The surface this nanobody covers belongs to a thioredoxin domain-containing protein from Pseudomonadota. It takes in the Trp-Cys-Pro-Pro-Cys motif, neighbouring loops and helices, and a charged, glycine-rich stretch near the N-terminus.

Target sequence: MKTILLLALSATLLIAGCDRGGRDPVFDDSIKGQTAPDFSLPQLGKDTPLKLSDYKGKLVLLNFWASWCPPCRVEVPDFVAMQSKYGGEKFTIIGVSIEGKDEMMPFVTANKMNYPLTYGQDAGNKLAATYGDPDGALPYSVLISPEQKVLDIYTGIISKEKFEKILAKHL

Starting nanobody: QVQLVESGGALVQPGGSLRLSCAASGFISGIESMRWYRQAPGKEREWVAGMDAEDGSTSYEDSVKGRFTISRDDARNTVYLQMNSLKPEDTAVYYCNVYKMRLYWGQGTQVTVSS

Computed backbone of the complex, before any changes:
Amino acid sequence: MKTILLLALSATLLIAGCDRGGRDPVFDDSIKGQTAPDFSLPQLGKDTPLKLSDYKGKLVLLNFWASWCPPCRVEVPDFVAMQSKYGGEKFTIIGVSIEGKDEMMPFVTANKMNYPLTYGQDAGNKLAATYGDPDGALPYSVLISPEQKVLDIYTGIISKEKFEKILAKHL
Amino acid sequence: QVQLVESGGALVQPGGSLRLSCAASGFISGIESMRWYRQAPGKEREWVAGMDAEDGSTSYEDSVKGRFTISRDDARNTVYLQMNSLKPEDTAVYYCNVYKMRLYWGQGTQVTVSS
């Protein structure tokens, strides 16, 4: 009986080791229904900057991400497929990496990312904060209307099935 | 509250070495990634090195490859940047960054490479 109690204590210690440290991220959704803040950031593969105002007339999913973010890696293949299926005159994804160009490029290449990409360590983090993510929690997505109003905010992974429902509602 | 504290920044001559440390003031379990950044006067902050916590893979900005090494000590909850063959263009404030559901930043440590 005494030996069984020692094994139970060891199992309890293993369970306790799963507790999270730090605090949960805080999000500010006050921009919902407001005009989407404009920006002008470097665009991958283009000599001209990416400006949100150039996307008037399209539904935009603005996605804040990083190549070192495990849940971001999980959703990118689905985003590539959704951009192939729905991207065009009426819809696009825009990826805002909170990385510099060199940091993100191996992942971009390996995953054949096929939507407009912009980037910047400081600029990307500042823009995420402006869009309601001051803690830099990733992935973080903002749905922007063709009239450039913020329609909705998504924290965490957007599954292919959820993405299809979003587009069915707004396209 | 968790805070990151960088240390080890100094004035060194070209060709010298430094080891930067980044220690968490509180407990963080399940860290997903660790990064070093630097900001030179009048420039944007740039990525230097990163490490994936799950598989330990590392990556480096081209100008520091072969000279800088990111590592960690899990027992001390500390991230390191070993900096060898230092050049004047490495002069910057160096920042540690850790991700666990959100970003944690340090306040930075100054590295100055000059004769």
């Amino acid at each position: 009986m005494k030996t069984i109690l020692l094994l139970a204590l060891s199992a309890t210690l293993l369970i306790a080791g799963c507790d999270r440290g730090g605090r949960d991220p805080v999000f500010d959704d006050s921009i919902k229904g407001q005009t989407a803040p404009d920006f002008s950031l470097p665009q991958l593969g283009k000599d001209t900057p990416l400006k949100l105002s150039d996307y008037k007339g399209k539904l935009v999913l603005l996605n804040f991400w990083a190549s070192w973010c495990p849940p971001c890696r999980v959703e990118v293949p689905d985003f590539v497929a959704m951009q192939s299926k729905y991207g065009g005159e009426k819809f696009t994804i825009i990826g805002v990496s909170i990385e510099g160009k060199d940091e993100m490029m191996p992942f971009v290449t390996a995953n054949k990312m096929n939507y407009p990409l912009t980037y910047g360590q400081d600029a990307g983090n500042k823009l995420a904060a402006t869009y309601g993510d001051p803690d830099g929690a990733l992935p973080y997505s903002v749905l922007i209307s063709p009239e450039q109003k913020v329609l909705d905010i998504y924290t965490g992974i957007i599954s292919k099935e959820k993405f299809e429902k979003i587009l069915a509602k707004h396209l | 509250q968790v805070q990151l504290v960088e240390s080890g920044g100094a004035l060194v001559q070209p060709g010298g070495s430094l080891r930067l440390s980044c220690a968490a003031s509180g407990f963080i379990s399940g860290i997903e990634s660790m990064r070093w950044y630097r900001q030179a006067p009048g420039k944007e902050r740039e990525w230097v090195a990163g490490m994936d916590a799950e598989d330990g893979s590392t990556s480096y900005e081209d100008s520091v490859k072969g000279r800088f090494t990111i590592s960690r000590d899990d027992a001390r909850n500390t991230v390191y940047l070993q900096m060898n063959s230092l050049k004047p263009e490495d002069t910057a404030v160096y920042y540690c960054n850790v991700y666990k559901m959100r970003l944690y930043w340090g306040q930075g440590t100054q590295v100055t490479v000059s004769s």

All structures and binding outcomes here are computed, not measured. Residues are numbered sequentially along each chain, without an antibody numbering scheme. Each mutant is built on and compared with the reference, the best design so far. Initially that is the starting nanobody, which the model cannot place on the target with confidence.

## Valine at 33

Valine in place of the binder's Ser33, in CDR1, is predicted to be deleterious. A hydroxyl gives way to a branched hydrophobic group, but neither design docks convincingly, so contacts cannot explain the drop.

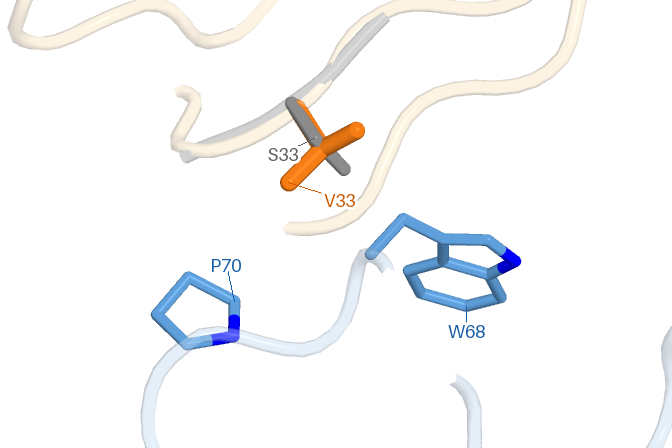
Valine in place of Ser33 near target Trp68 and Pro70, with the old binder laid onto the new pose and the old side chain gray, the new one orange and target residues blue. Here and below, any dashes link polar atoms that lie close in one sampled model; the discussion ignores those that don't recur across predictions.

## Leucine at 35

With leucine in place of Arg35, also in CDR1, the mutant scores below the reference. The binder gives up a long, positively charged side chain and still has no reliable pose to interpret.

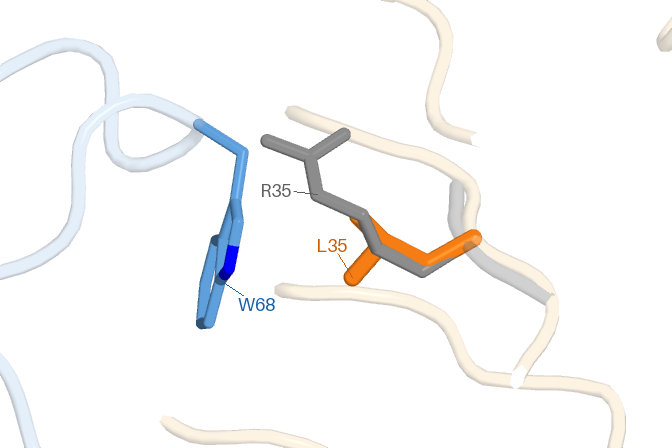
Leucine in place of Arg35 near target Trp68, with the old binder laid onto the new pose.

## Isoleucine at 103

Isoleucine in place of Leu103, in CDR3, is predicted to diminish binding. The side chain stays hydrophobic and branches closer to the backbone, and the placement remains uncertain.

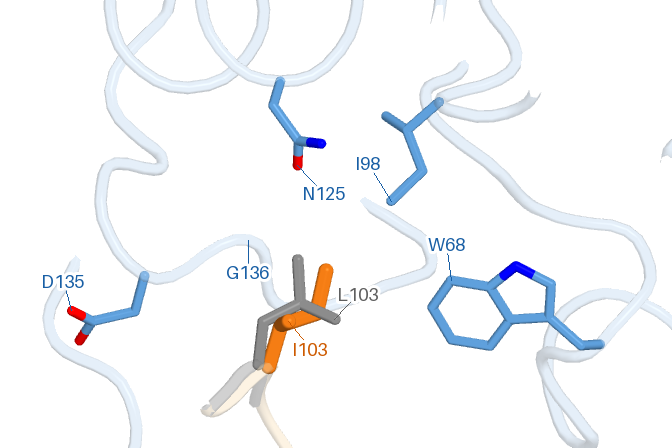
Isoleucine in place of Leu103, with target Trp68, Asn125 and Asp135.

## Leucine at 28

Leucine in place of Ile28, in CDR1, is predicted to be neutral. Exchanging these isomers leaves the pose unresolved, and the starting nanobody remains the reference.

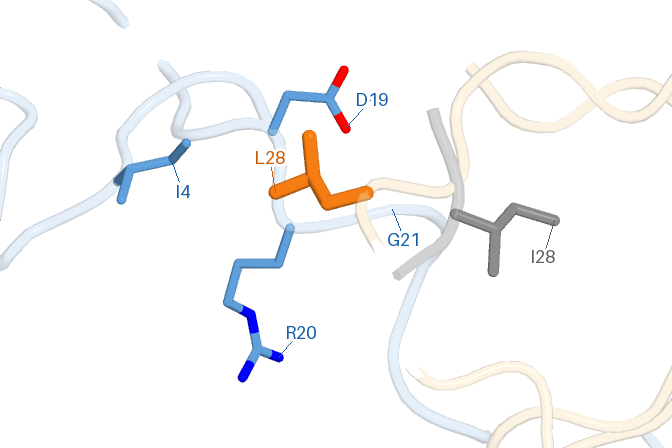
Leucine in place of Ile28 near target Asp19, Arg20 and Gly21, with the old binder laid onto the new pose.

## Glutamine at 103

The modelled interface improves with glutamine in place of Leu103, and a credible pose appears. Gln103 lies against the target's Trp68, hydrogen bonds to Asn125 and pairs backbone to backbone with Asp135. Glutamine probably suits this spot because it can pack along the indole ring while offering a polar tip, which leucine and isoleucine lack. This mutant becomes the reference.

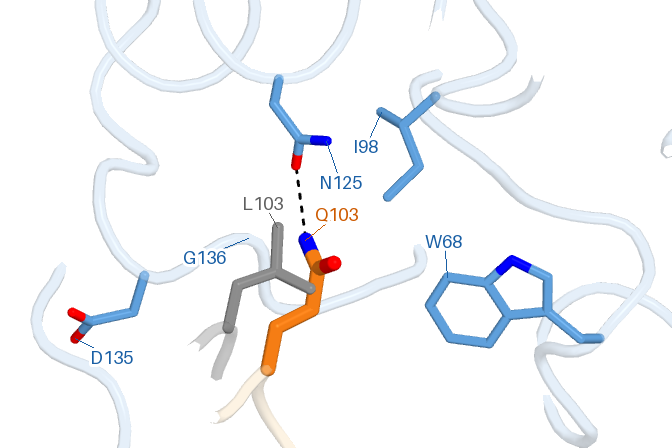
Glutamine in place of Leu103, with target Trp68, Asn125 and Asp135.

## Aspartate at 99

Aspartate in place of Tyr99, in CDR3, is predicted to be strongly deleterious. The tyrosine rests on the target's Trp68 and hydrogen bonds to the backbone of Leu138, whereas the mutant has no dependable pose. A short carboxylate is presumably a poor replacement for a ring in these hydrophobic surroundings.

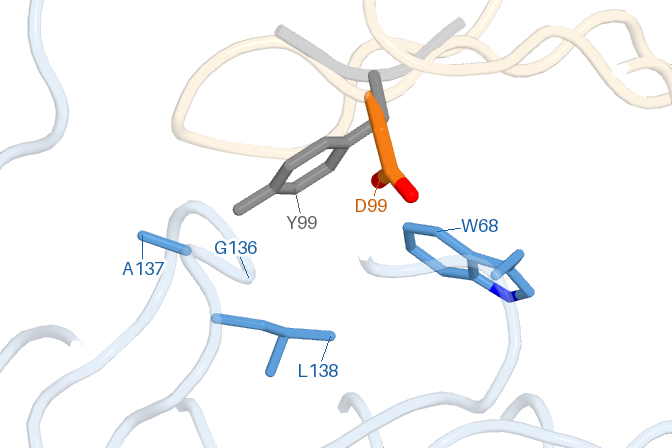
Aspartate in place of Tyr99 near target Trp68 and Leu138, with the mutant laid onto the earlier design's pose.

## Valine at 35

Valine in place of Arg35 scores far below the reference. Arginine packs against the target's Trp68, and without it the docking becomes uncertain. Since leucine also fares poorly here, the position seems to need arginine's reach, its charge or both.

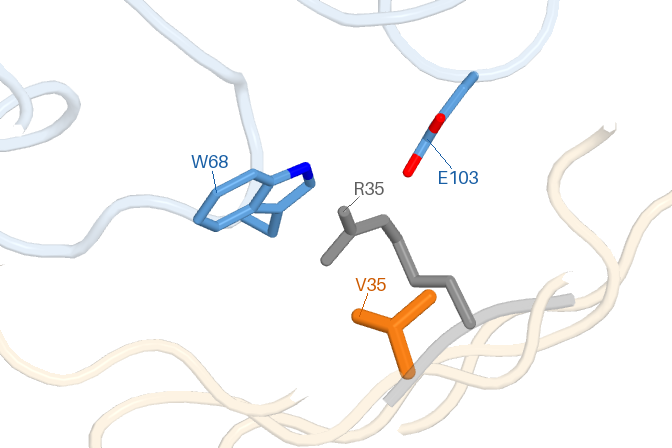
Valine in place of Arg35, with target Trp68 and Glu103.

## Proline at 102

With proline in place of Arg102, in CDR3, the modelled interface deteriorates sharply. The arginine touches the target's Arg23, Pro25 and Asp135 and forms a salt bridge with the last, despite Arg23's like charge nearby. The mutant cannot be placed reliably. Proline removes the charge and restricts the loop's backbone, and either could be responsible.

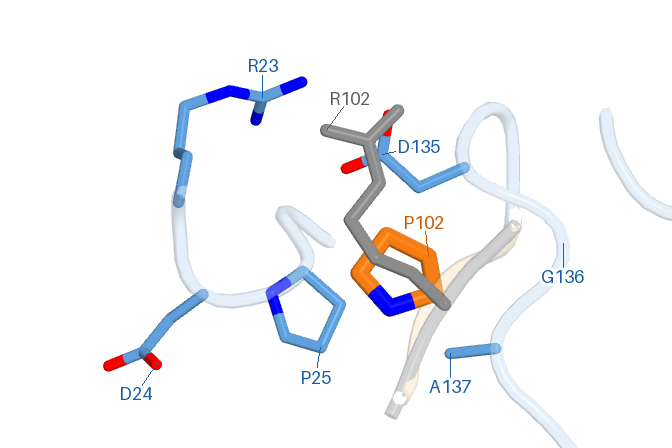
Proline in place of Arg102 near target Arg23, Pro25 and Asp135, with the mutant laid onto the earlier design's pose.

## Isoleucine at 32

Isoleucine in place of Glu32, in CDR1, is predicted to diminish binding. The glutamate leans on the target's Pro70, and the mutant loses its well-defined pose. That contact alone does not explain the result, since isoleucine could also pack against proline.

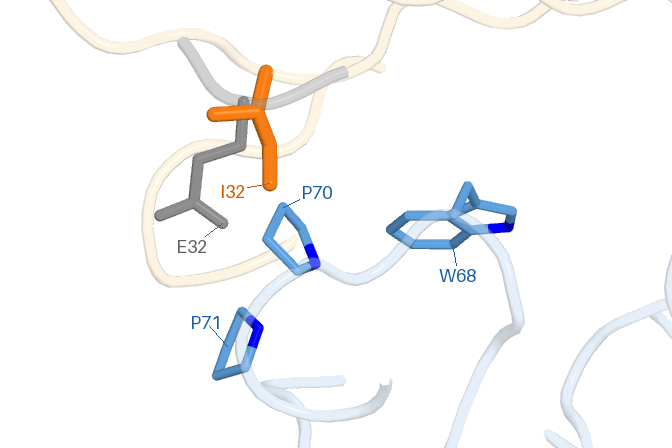
Isoleucine in place of Glu32, with target Trp68, Pro70 and Pro71.

## Asparagine at 103

Asparagine in place of the binder's Gln103 scores below the reference, and the pose becomes doubtful again. The amide is retained on a side chain one methylene shorter, perhaps too short to cover the target's Trp68 and still reach Asn125. Polarity alone is apparently not enough.

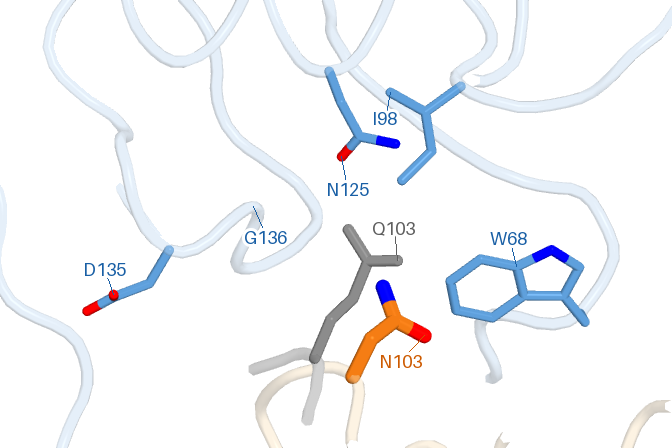
Asparagine in place of Gln103, with target Trp68, Asn125 and Asp135.

## Aspartate at 33

Predicted binding diminishes greatly with aspartate in place of Ser33. Serine only grazes the target's Trp68, yet the mutant has no trustworthy pose. Little contact is given up, so the likelier cost is bringing a charge that prefers water up against the indole.

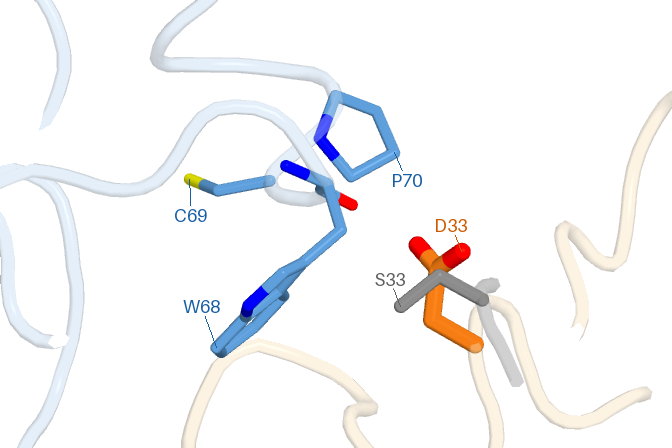
Aspartate in place of Ser33, with target Trp68, Cys69 and Pro70.

## Phenylalanine at 99

Phenylalanine in place of Tyr99 is predicted to boost binding greatly. Removing the hydroxyl sacrifices its hydrogen bond to the backbone of the target's Leu138, but the pose shifts, and the ring now packs against Cys69, Pro70, Pro71 and Leu138 as well as Trp68.

The rest of CDR3 gains too. Met101 makes a backbone hydrogen bond with the target's Leu138, Arg102 adds packing on Ala137, and Gln103 hydrogen bonds to the backbone of Gly136. The hydroxyl may have held the loop away from this closer fit. Taken with the aspartate result, this suggests a site that prefers a wholly nonpolar ring. The mutant takes over as the reference.

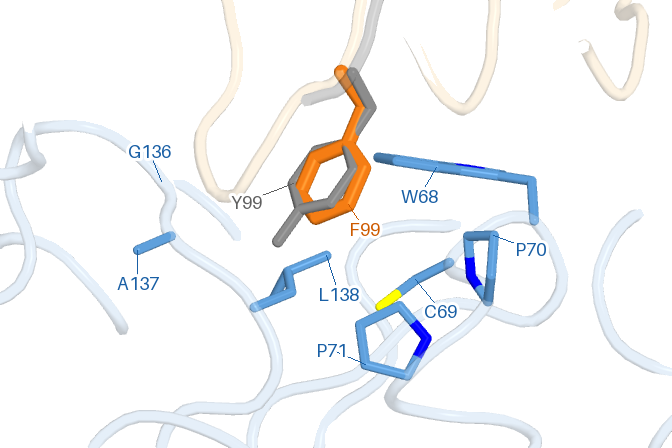
Phenylalanine in place of Tyr99, with target Trp68, Cys69, Pro70, Pro71 and Leu138.

## Valine at 33 in the current reference

Valine in place of Ser33, now alongside Phe99 and Gln103, is predicted to be beneficial. Where serine hardly reaches the target's Trp68, valine packs on both Trp68 and Pro70, and the binder's Met101 gains contact with Pro25. The same substitution scores poorly in the starting nanobody, so its value probably depends on CDR3 first holding the binder against this hydrophobic patch. It is carried into the reference.

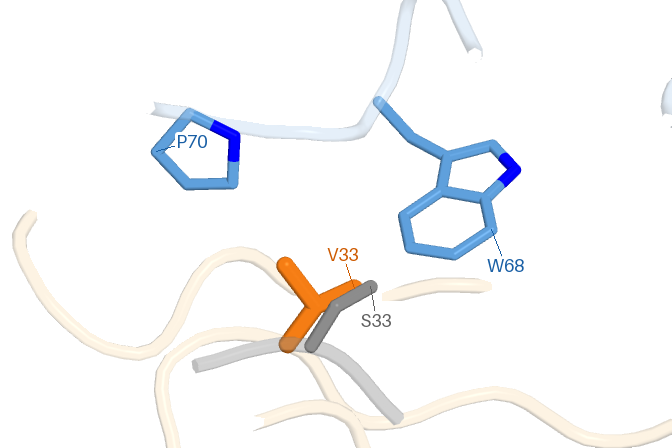
Valine in place of Ser33, with target Trp68 and Pro70.

## Asparagine at 33

Asparagine in place of Val33 makes the modelled interface deteriorate markedly. It still touches the target's Trp68 and adds a hydrogen bond to that residue's backbone, but it lets go of Pro70. Elsewhere, the binder's Tyr104 picks up contact with Gly21, while Arg35 loses a salt bridge with the target's Glu103. The binder's Gln103 also loses its bonds to the backbones of Asp135 and Gly136. The new hydrogen bond thus appears to come at the expense of the wider fit.

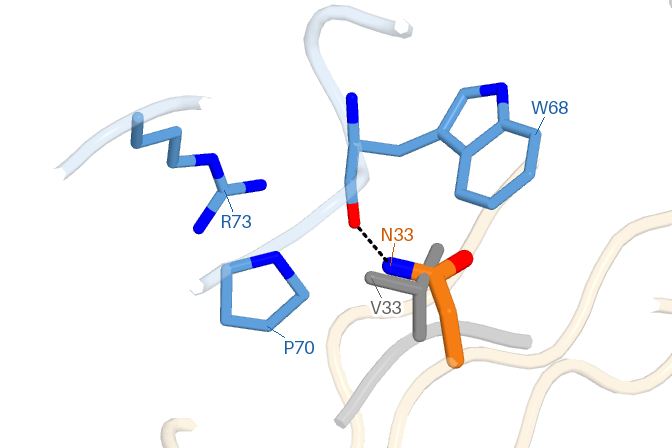
Asparagine in place of Val33, with target Trp68, Pro70 and Arg73.

## Asparagine at 102

With asparagine in place of Arg102, the mutant scores far below the reference. Packing on the target's Pro25 and Asp135 survives, but the salt bridge and the Ala137 contact disappear. The binder's Gln103 gains packing on Gly136, while Tyr104 loses its hydrogen bond to the backbone of Arg23. As with proline, losing the long cation seems to cost more than is gained by relieving repulsion from Arg23.

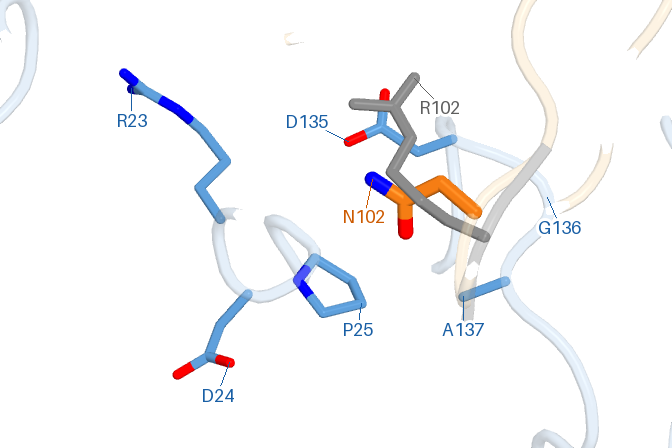
Asparagine in place of Arg102, with target Arg23, Pro25, Asp135 and Ala137.

## What the target wants

The best design carries Val33, Phe99 and Gln103. It scores far above the starting nanobody, and its interface is predicted with confidence.

Final nanobody: QVQLVESGGALVQPGGSLRLSCAASGFISGIEVMRWYRQAPGKEREWVAGMDAEDGSTSYEDSVKGRFTISRDDARNTVYLQMNSLKPEDTAVYYCNVFKMRQYWGQGTQVTVSS

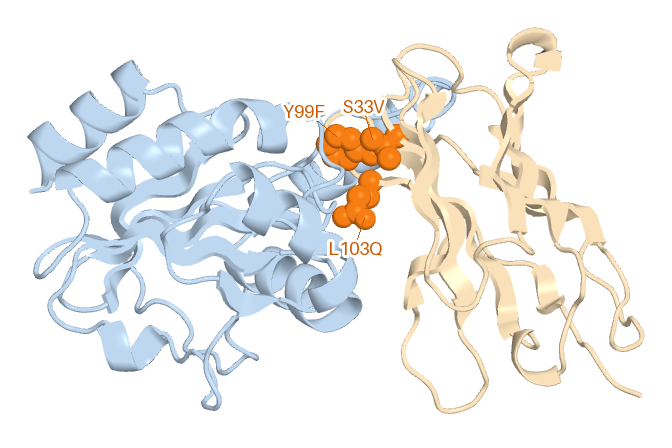
The final complex, with the target pale blue, the binder pale orange and the side chains that differ from the start as orange spheres.

The modelled interface centres on the target's Trp68, which the binder's Val33, Arg35, Phe99 and Gln103 all touch. Framework residues add contacts at the edges, including Tyr37 with the target's Gln121 and Trp47 with its Glu103, but these are untested by substitution.

The predictions favor a nonpolar aromatic ring at binder position 99 and, once CDR3 is seated, a small hydrophobic side chain at 33 to cover Trp68 and Pro70. At 103 they favor glutamine, long and polar enough to reach Asn125. They also favor keeping arginine at 35 and 102, paired with the target's Glu103 and Asp135 respectively, and keeping glutamate over isoleucine at 32.

They disfavor aspartate at 33 or 99, asparagine at 33, shorter uncharged replacements for either arginine, and aliphatic or shortened side chains at 103. Beside Trp68 and the two prolines, close nonpolar packing is predicted to be worth more than an extra side-chain hydrogen bond.